Redesigning a nanobody against an EthD family reductase

The target is an EthD family reductase from Arcobacter arenosus: MVRVSILYPNGEDIKFDMDYYLDTHIPMAGELIGDVLKGSNIDYGLANAIPGQEIPYVVMTHLTFESVEAFQEAFTPHADKIMNDLPNFTNSNPIIQISKVKI

The starting nanobody, numbered sequentially along its chain, is: EVQLVESGGGLVQAGGSLRLSCAASGRTDDIYDIGWFRQAPGKERTFVARIMLILGITYYADSVKGRFTISRDNAKNTVYLQMNSLKPEDTAIYYCAAKLLFKKSLEYDYWGQGTQVTVSS

In silico complex, binder last:
Amino acid sequence: MVRVSILYPNGEDIKFDMDYYLDTHIPMAGELIGDVLKGSNIDYGLANAIPGQEIPYVVMTHLTFESVEAFQEAFTPHADKIMNDLPNFTNSNPIIQISKVKI
Amino acid sequence: EVQLVESGGGLVQAGGSLRLSCAASGRTDDIYDIGWFRQAPGKERTFVARIMLILGITYYADSVKGRFTISRDNAKNTVYLQMNSLKPEDTAIYYCAAKLLFKKSLEYDYWGQGTQVTVSS
């Protein structure tokens, strides 16, 4: 199992339309990727653990796949459609990390 | 605010190889995609290859698939087009272009000046 983490950095002029993301973007991406997606979690930033510091990420999305290859095969045919939709909900440039799930 | 500079063009015999470079400078943080296009004399500019920088996903025109490889060097903000098994029909001016992630247009926003590739028989 691998986890694809899509992290949207916070910043002074960062905007994020959570309603569009949850109601339009995520359903569209989920339909295109299909059953290869094994799990998803979406988090809206609440607080930095260090008092007085701003949150580093406005939104974090975590997607679970059986393997890196499964993710790549499912995403590649739809990458443009999914990524070109980003301006409709944010101006944050996402950081994407693929990790091995340990638990 | 993004500048693109192509290099590596030249004259080469059919079956030969060239490597083109596209050096990006300026405000490069928001670049979503860098692509290569080519234009033969009297013809429209056509797509060759592109790379989505955030995931490194590559796309190729059918006419170059298996012969050309697009890649990038993150440390230099440079994208390469390795062109192998060159044919006379590959003769063109090659342009690199960049598309920004957060522009509403789906068109390429910035273009280089082009580099000539000439493939002789």
């Amino acid at each position: 199992m691998v986890r694809v983490s899509i992290l949207y950095p916070n910043g002074e002029d960062i905007k994020f339309d959570m309603d569009y993301y949850l109601d339009t973007h995520i359903p569209m991406a989920g339909e295109l990727i299909g059953d290869v997606l094994k799990g998803s979690n979406i988090d809206y930033g609440l607080a930095n653990a260090i008092p007085g510091q701003e949150i580093p990420y406005v939104v974090m999305t975590h997607l679970t796949f059986e393997s890196v290859e499964a993710f790549q095969e499912a995403f590649t045919p739809h990458a443009d459609k999914i990524m070109n939709d980003l301006p409709n909900f944010t101006n944050s440039n996402p950081i994407i990390q693929i990790s091995k799930v340990k638990i | 605010e993004v500048q693109l500079v192509e290099s590596g063009g030249g004259l080469v015999q059919a079956g030969g190889s060239l490597r083109l470079s596209c050096a990006a400078s300026g405000r490069t943080d928001d670049i979503y995609d860098i692509g290569w296009f080519r234009q033969a004399p009297g013809k429209e500019r056509t797509f060759v290859a592109r790379i989505m920088l955030i995931l490194g996903i590559t796309y190729y025109a059918d006419s170059v698939k298996g012969r050309f490889t697009i890649s990038r060097d993150n440390a230099k903000n440079t994208v390469y087009l390795q062109m192998n098994s060159l044919k006379p029909e590959d003769t063109a001016i090659y342009y690199c272009a960049a598309k920004l992630l957060f522009k509403k247009s789906l068109e390429y926003d910035y273009w280089g000046q082009g580099t000539q590739v000439t493939v002789s028989s």

All structures and effects on binding described here come from computation, not from experiment.

The first step, F102L, ranks lower than the starting sequence. The binder's F102, in CDR3, lies against the target loop formed by T90, N91, S92 and N93. With leucine there, the complex cannot be modelled reliably, so in this sequence the broad aromatic ring may help seat CDR3.

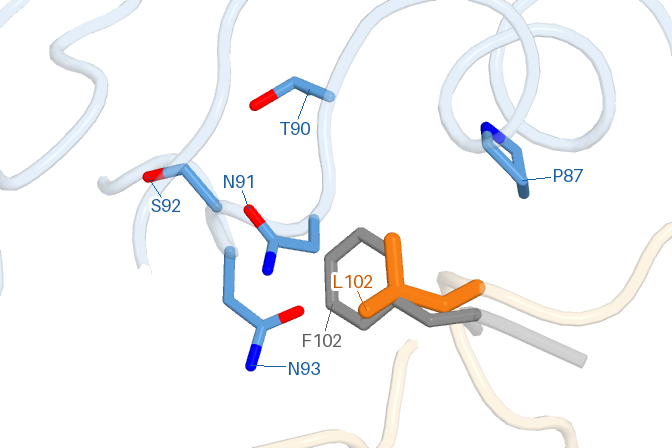
F102L beside target P87 and T90 to N93, with the old side chain gray, the new one orange and target residues blue. Only one of the repeated predictions is pictured each time, with dashes for its possible hydrogen bonds; the text follows the consensus of the predictions, so the two can differ.

K103S+L106G ranks higher and becomes the parent sequence. In CDR3, K103 only grazes target P87 and L106 rests on target N84, while neither replacement keeps a steady contact. The binder's F102 trades target T90 for P87. Trimming the side chains may let the loop settle differently, but their separate effects are unknown.

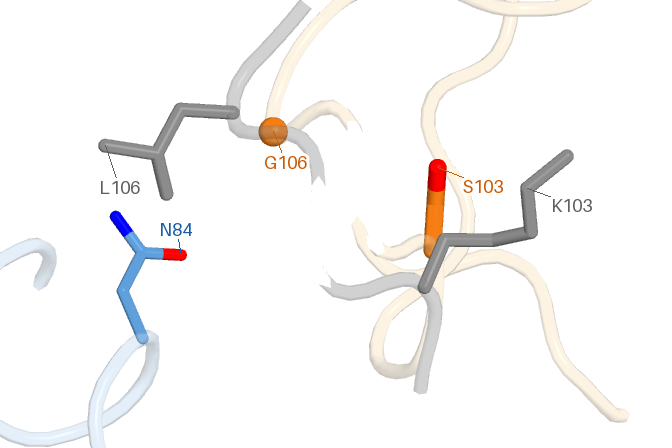
K103S+L106G, shown with target N84.

With L55V, the design ranks lower. The binder's L55, in CDR2, meets a hydrophobic patch made of target F75, in a helix, and I96, in a strand. Valine is also nonpolar but gives no dependable pose, perhaps because it lacks the reach.

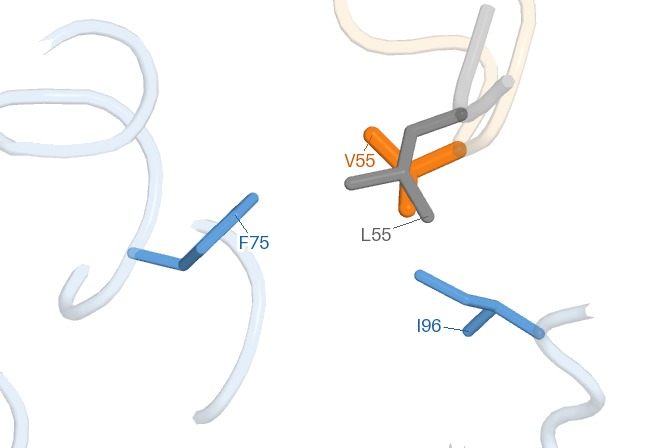
L55V beside target F75 and I96.

L55I ranks much lower than the parent sequence, and its placement on the target is uncertain. Isoleucine matches leucine in size but branches nearer the backbone. The fit against target F75 and I96 therefore seems to depend on shape as well as hydrophobicity.

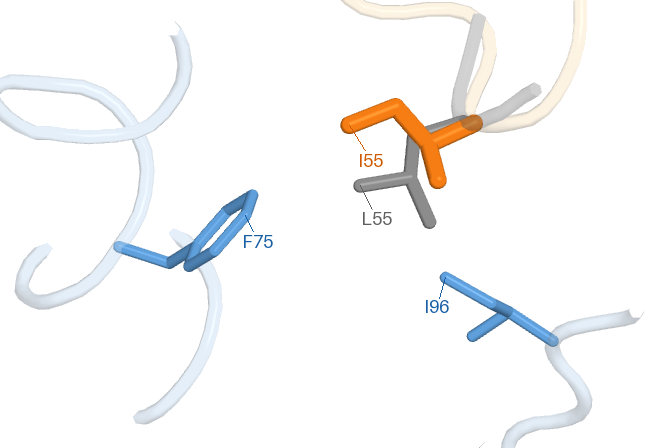
L55I laid onto the earlier design's pose, near target F75 and I96.

The next step, L55N, also ranks far lower and yields no reliable complex. Asparagine roughly shares leucine's outline, but its polar amide would find little to hydrogen-bond with on the side chains of target F75 and I96.

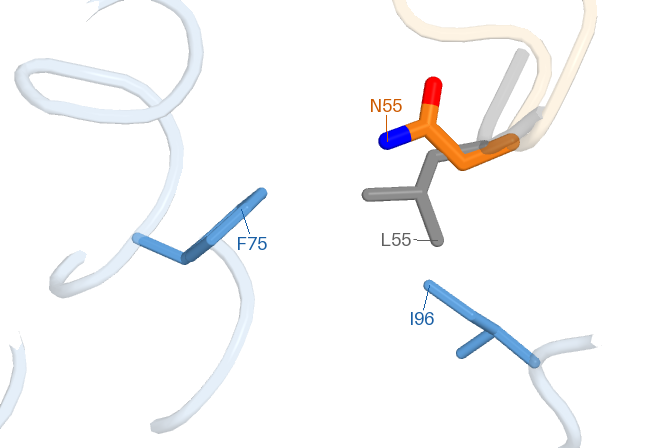
L55N superposed on the earlier design's pose, with target F75 and I96.

F102Y ranks far below the parent sequence. The binder's phenylalanine sits against target P87 and N91 to N93, and tyrosine adds only a hydroxyl. That group may lack room or a partner, although the model is too uncertain to show which.

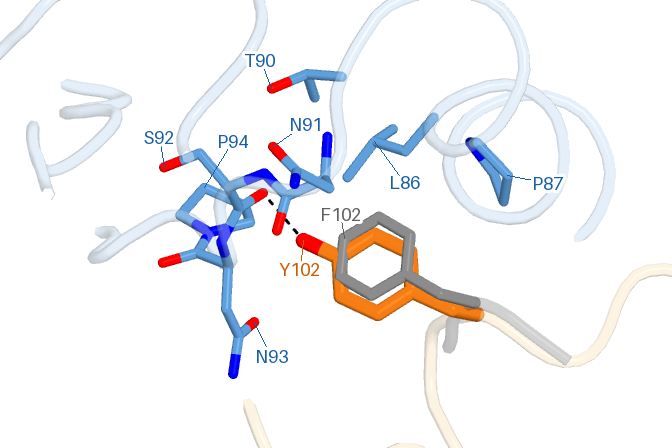
F102Y beside target L86, P87 and T90 to P94.

D29E+Y32W, in CDR1, ranks lower. In the parent sequence, binder D29 makes a backbone hydrogen bond with target N93, while binder Y32 hydrogen-bonds to target D80 and leans on M83. Tryptophan is bulkier and lacks tyrosine's hydroxyl, but no trustworthy pose emerges and either change could be responsible.

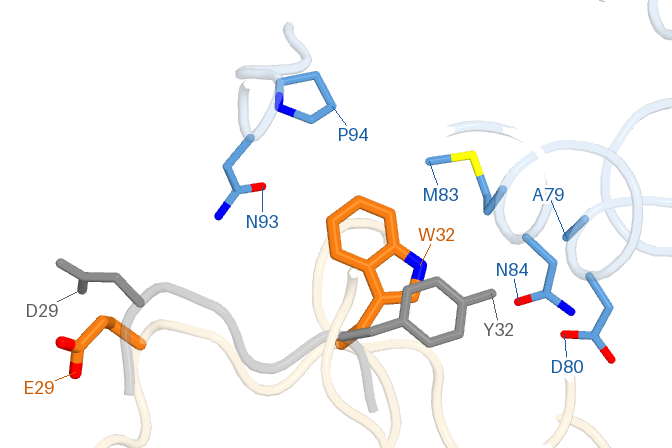
D29E+Y32W with target A79, D80, M83, N84, N93 and P94.

For Y32N+F102S, the ranking falls far lower. Small polar side chains replace the binder's rings on target M83 and on the loop around target N93, and the binding mode becomes unclear. Lost nonpolar surface is a plausible cause, though its share at each site is unknown.

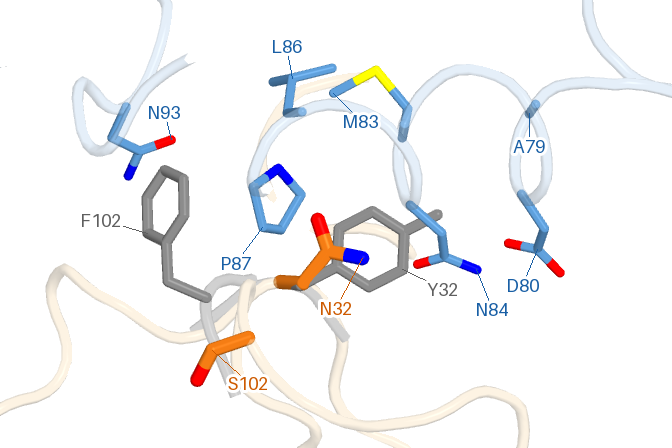
Y32N+F102S laid onto the earlier design's pose, near target A79, D80, M83, N84, L86, P87 and N93.

L101T+F102L ranks higher and is carried forward. Binder L101 presses on target L86 and N93, whereas T101 only brushes them, along with M83 and P94. The new L102 takes over the contact with target L86 and keeps N91 to N93. Elsewhere, the hydrogen bond to target N93 passes from binder D29 to D30, and binder L55 gains target F71 and Q72.

F102L alone ranked lower in the first step, so its effect appears to depend on context. The smaller neighbor at 101 may make room for it, although the changes at 103 and 106 are now present too.

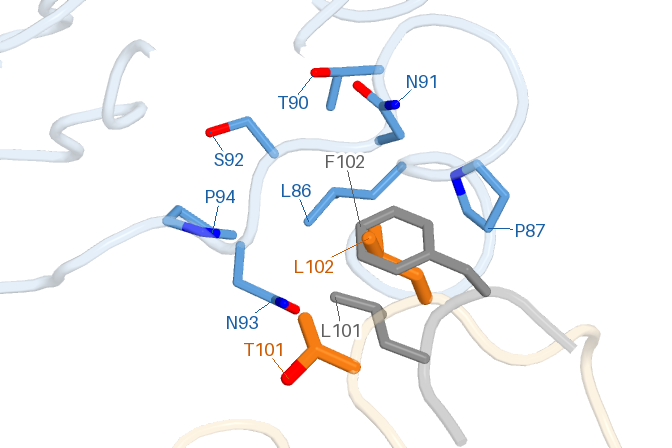
L101T+F102L beside target L86, P87 and T90 to P94.

D30T, in CDR1, ranks higher and gives the next parent sequence. The aspartate's hydrogen bond to target N93 gives way to a light touch from threonine, and binder D33 comes close to the like-charged target D80. These contacts do not explain the gain. One possibility is that a neutral side chain costs less to partly bury.

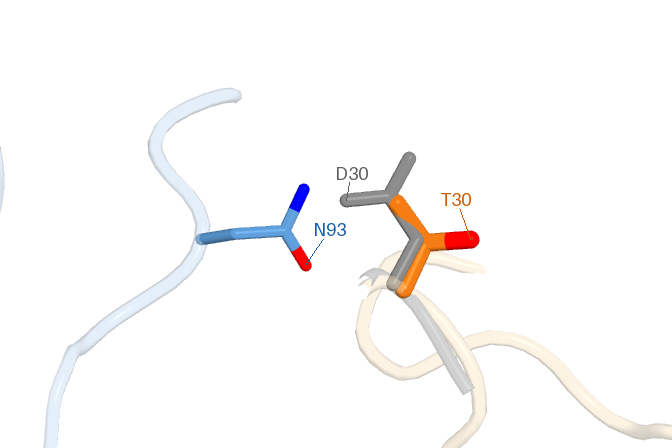
D30T next to target N93.

The step T30V+Y32F ranks lower. Each change removes a hydroxyl. Binder V30 fits more closely against target N93, and F32 still covers target M83, but the hydrogen bond to target D80 disappears. That bond is a likely source of the loss, though Y32F is not tested alone.

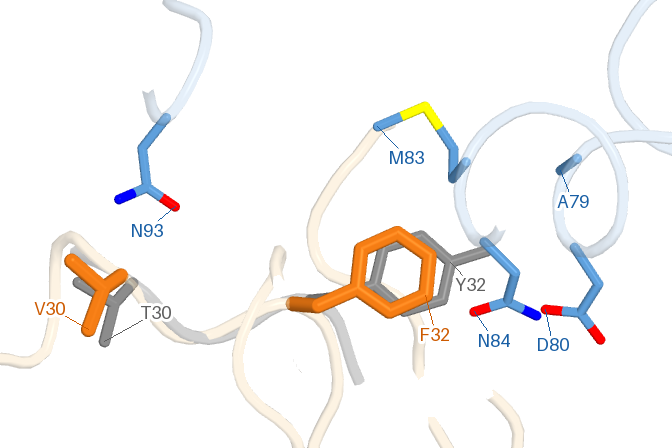
T30V+Y32F with target A79, D80, M83, N84 and N93.

L55Y+L102R ranks far lower, with no credible pose. Binder L55 now nestles against target F71, Q72 and F75, and binder L102 against target L86 and N91 to N93. Tyrosine may crowd the first site, and arginine would bring a long, charged side chain to the uncharged second.

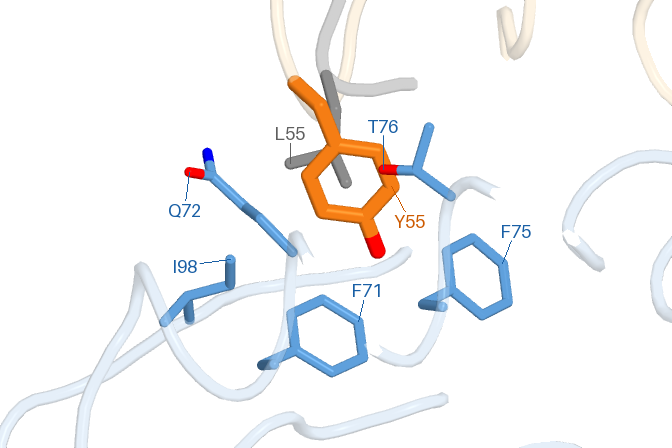
The L55Y change beside target F71, Q72, F75, T76 and I98.

M52I+I54P, in CDR2, ranks much lower as well. Binder I52 barely reaches target A79, on which methionine rests, and P54 gives up isoleucine's contact with target M83. Binder L55 loses target Q72, and new contacts from binder Y59 to target T76, including a hydrogen bond to its backbone, do not compensate. Proline restricts the backbone and may distort the loop.

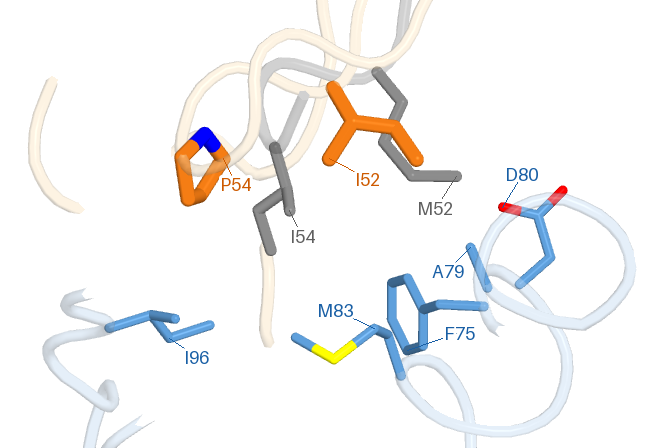
M52I+I54P with target F75, A79, D80, M83 and I96.

M52Q+T101M ranks about level with the parent sequence, which is retained. Binder Q52 swaps firm contact with target A79 for glancing ones with F75, A79 and D80. Binder M101 settles on target P94, and binder T30 on target N93. Either both positions are tolerant or a gain offsets a loss.

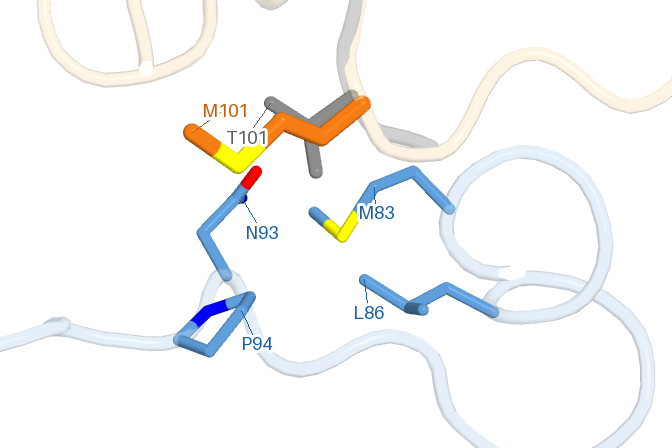
The T101M change near target M83, L86, N93 and P94.

With L55T, the design ranks far lower and cannot be placed with confidence. Threonine is short, polar and branched near the backbone, so it probably cannot reproduce leucine's fit against target F71, Q72 and F75.

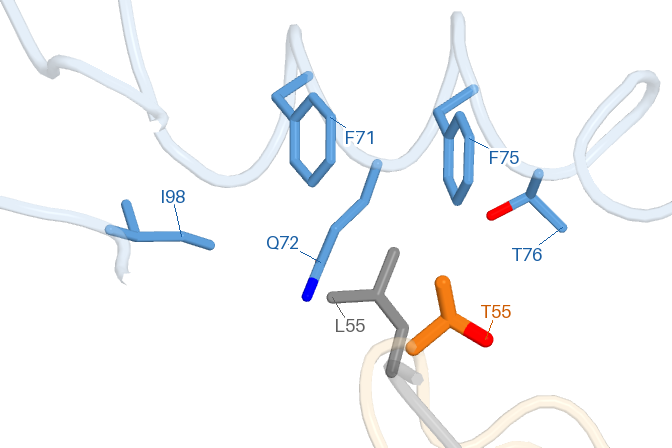
L55T beside target F71, Q72, F75, T76 and I98.

T28I+M52I ranks far higher and becomes the parent sequence. Binder position 28, in CDR1, has no steady target contact before or after, and I52 only skims target A79 and D80. The informative differences lie nearby. Binder Y32 adds hydrogen bonds to the backbone of target A79 and D80, binder T30 rests on target N93, and binder D33 is no longer close to target D80, although binder L55 loses target F75.

The changes may act indirectly by repositioning the loops, and neither can be credited alone. The result also suggests that proline was the main problem in M52I+I54P.

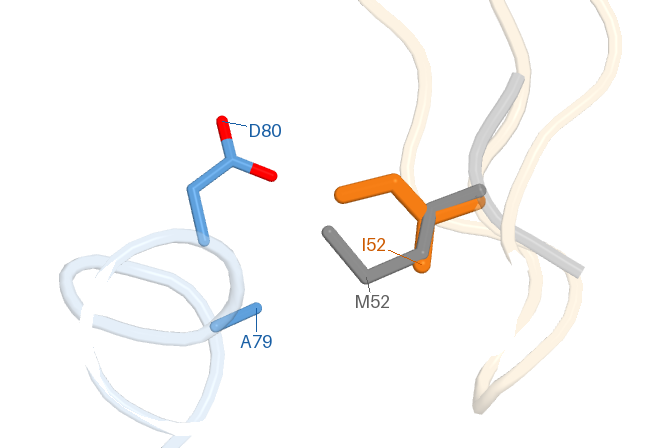
The M52I change beside target A79 and D80.

L102F+S103T ranks far lower. Binder F102 covers more of the target than leucine does, adding P87 and T90, and T103 grazes target N84 in place of P87. Binder D29 and T101 form hydrogen bonds with target N93, and binder L55 regains target F75. However, binder Y32 loses its bond to the backbone of target D80, T30 loses its packing on target N93, and I54 leaves target F75. A broader CDR3 contact seems to come at the expense of the other loops.

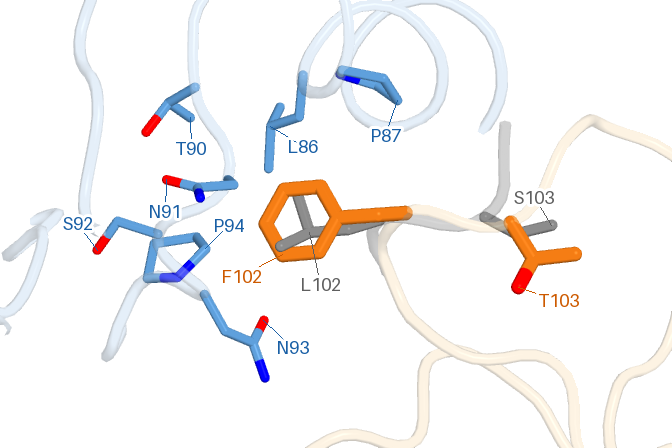
L102F+S103T with target L86, P87 and T90 to P94.

The best design overall carries T28I+D30T+M52I+L101T+F102L+K103S+L106G. It ranks far higher than the start, and its predicted interface is confident.

Its sequence is: EVQLVESGGGLVQAGGSLRLSCAASGRIDTIYDIGWFRQAPGKERTFVARIILILGITYYADSVKGRFTISRDNAKNTVYLQMNSLKPEDTAIYYCAAKLTLSKSGEYDYWGQGTQVTVSS

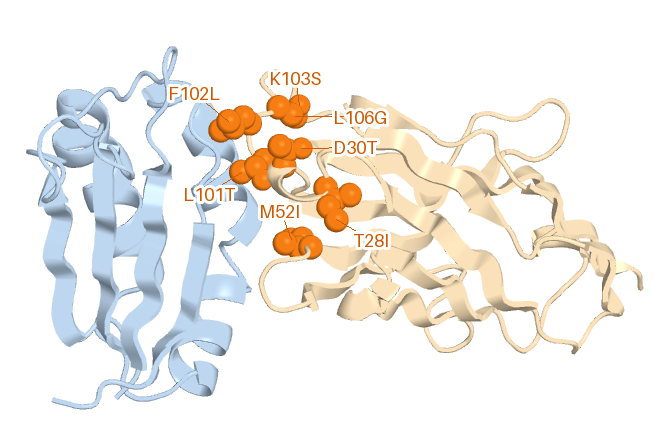
The whole final complex, with the target pale blue, the binder pale orange and side chains that differ from the start as orange spheres.

For this target, the predictions favor nonpolar CDR2 side chains on the helical face and adjoining strand. Binder I54 covers target F75, M83 and I96, binder I57 covers target F75 and T76, and binder L55 meets target F71 and Q72. Leucine is preferred at 55, where every substitute tried alone ranks lower. Target D80 is the polar anchor, forming a salt bridge with binder R50, which is never varied, and hydrogen bonds with binder Y32, whose ring also covers target M83.

At target L86 and the N91 to N93 loop, the predictions favor leucine at binder 102 paired with threonine at 101, a neutral threonine at 30, and small residues at 103 and 106. Isoleucines at binder 28 and 52 are favored as a pair, despite little direct contact. Designs that replace binder Y32, put proline at 54, or place a polar or charged side chain at 102 all rank lower, though most of that evidence comes from paired changes.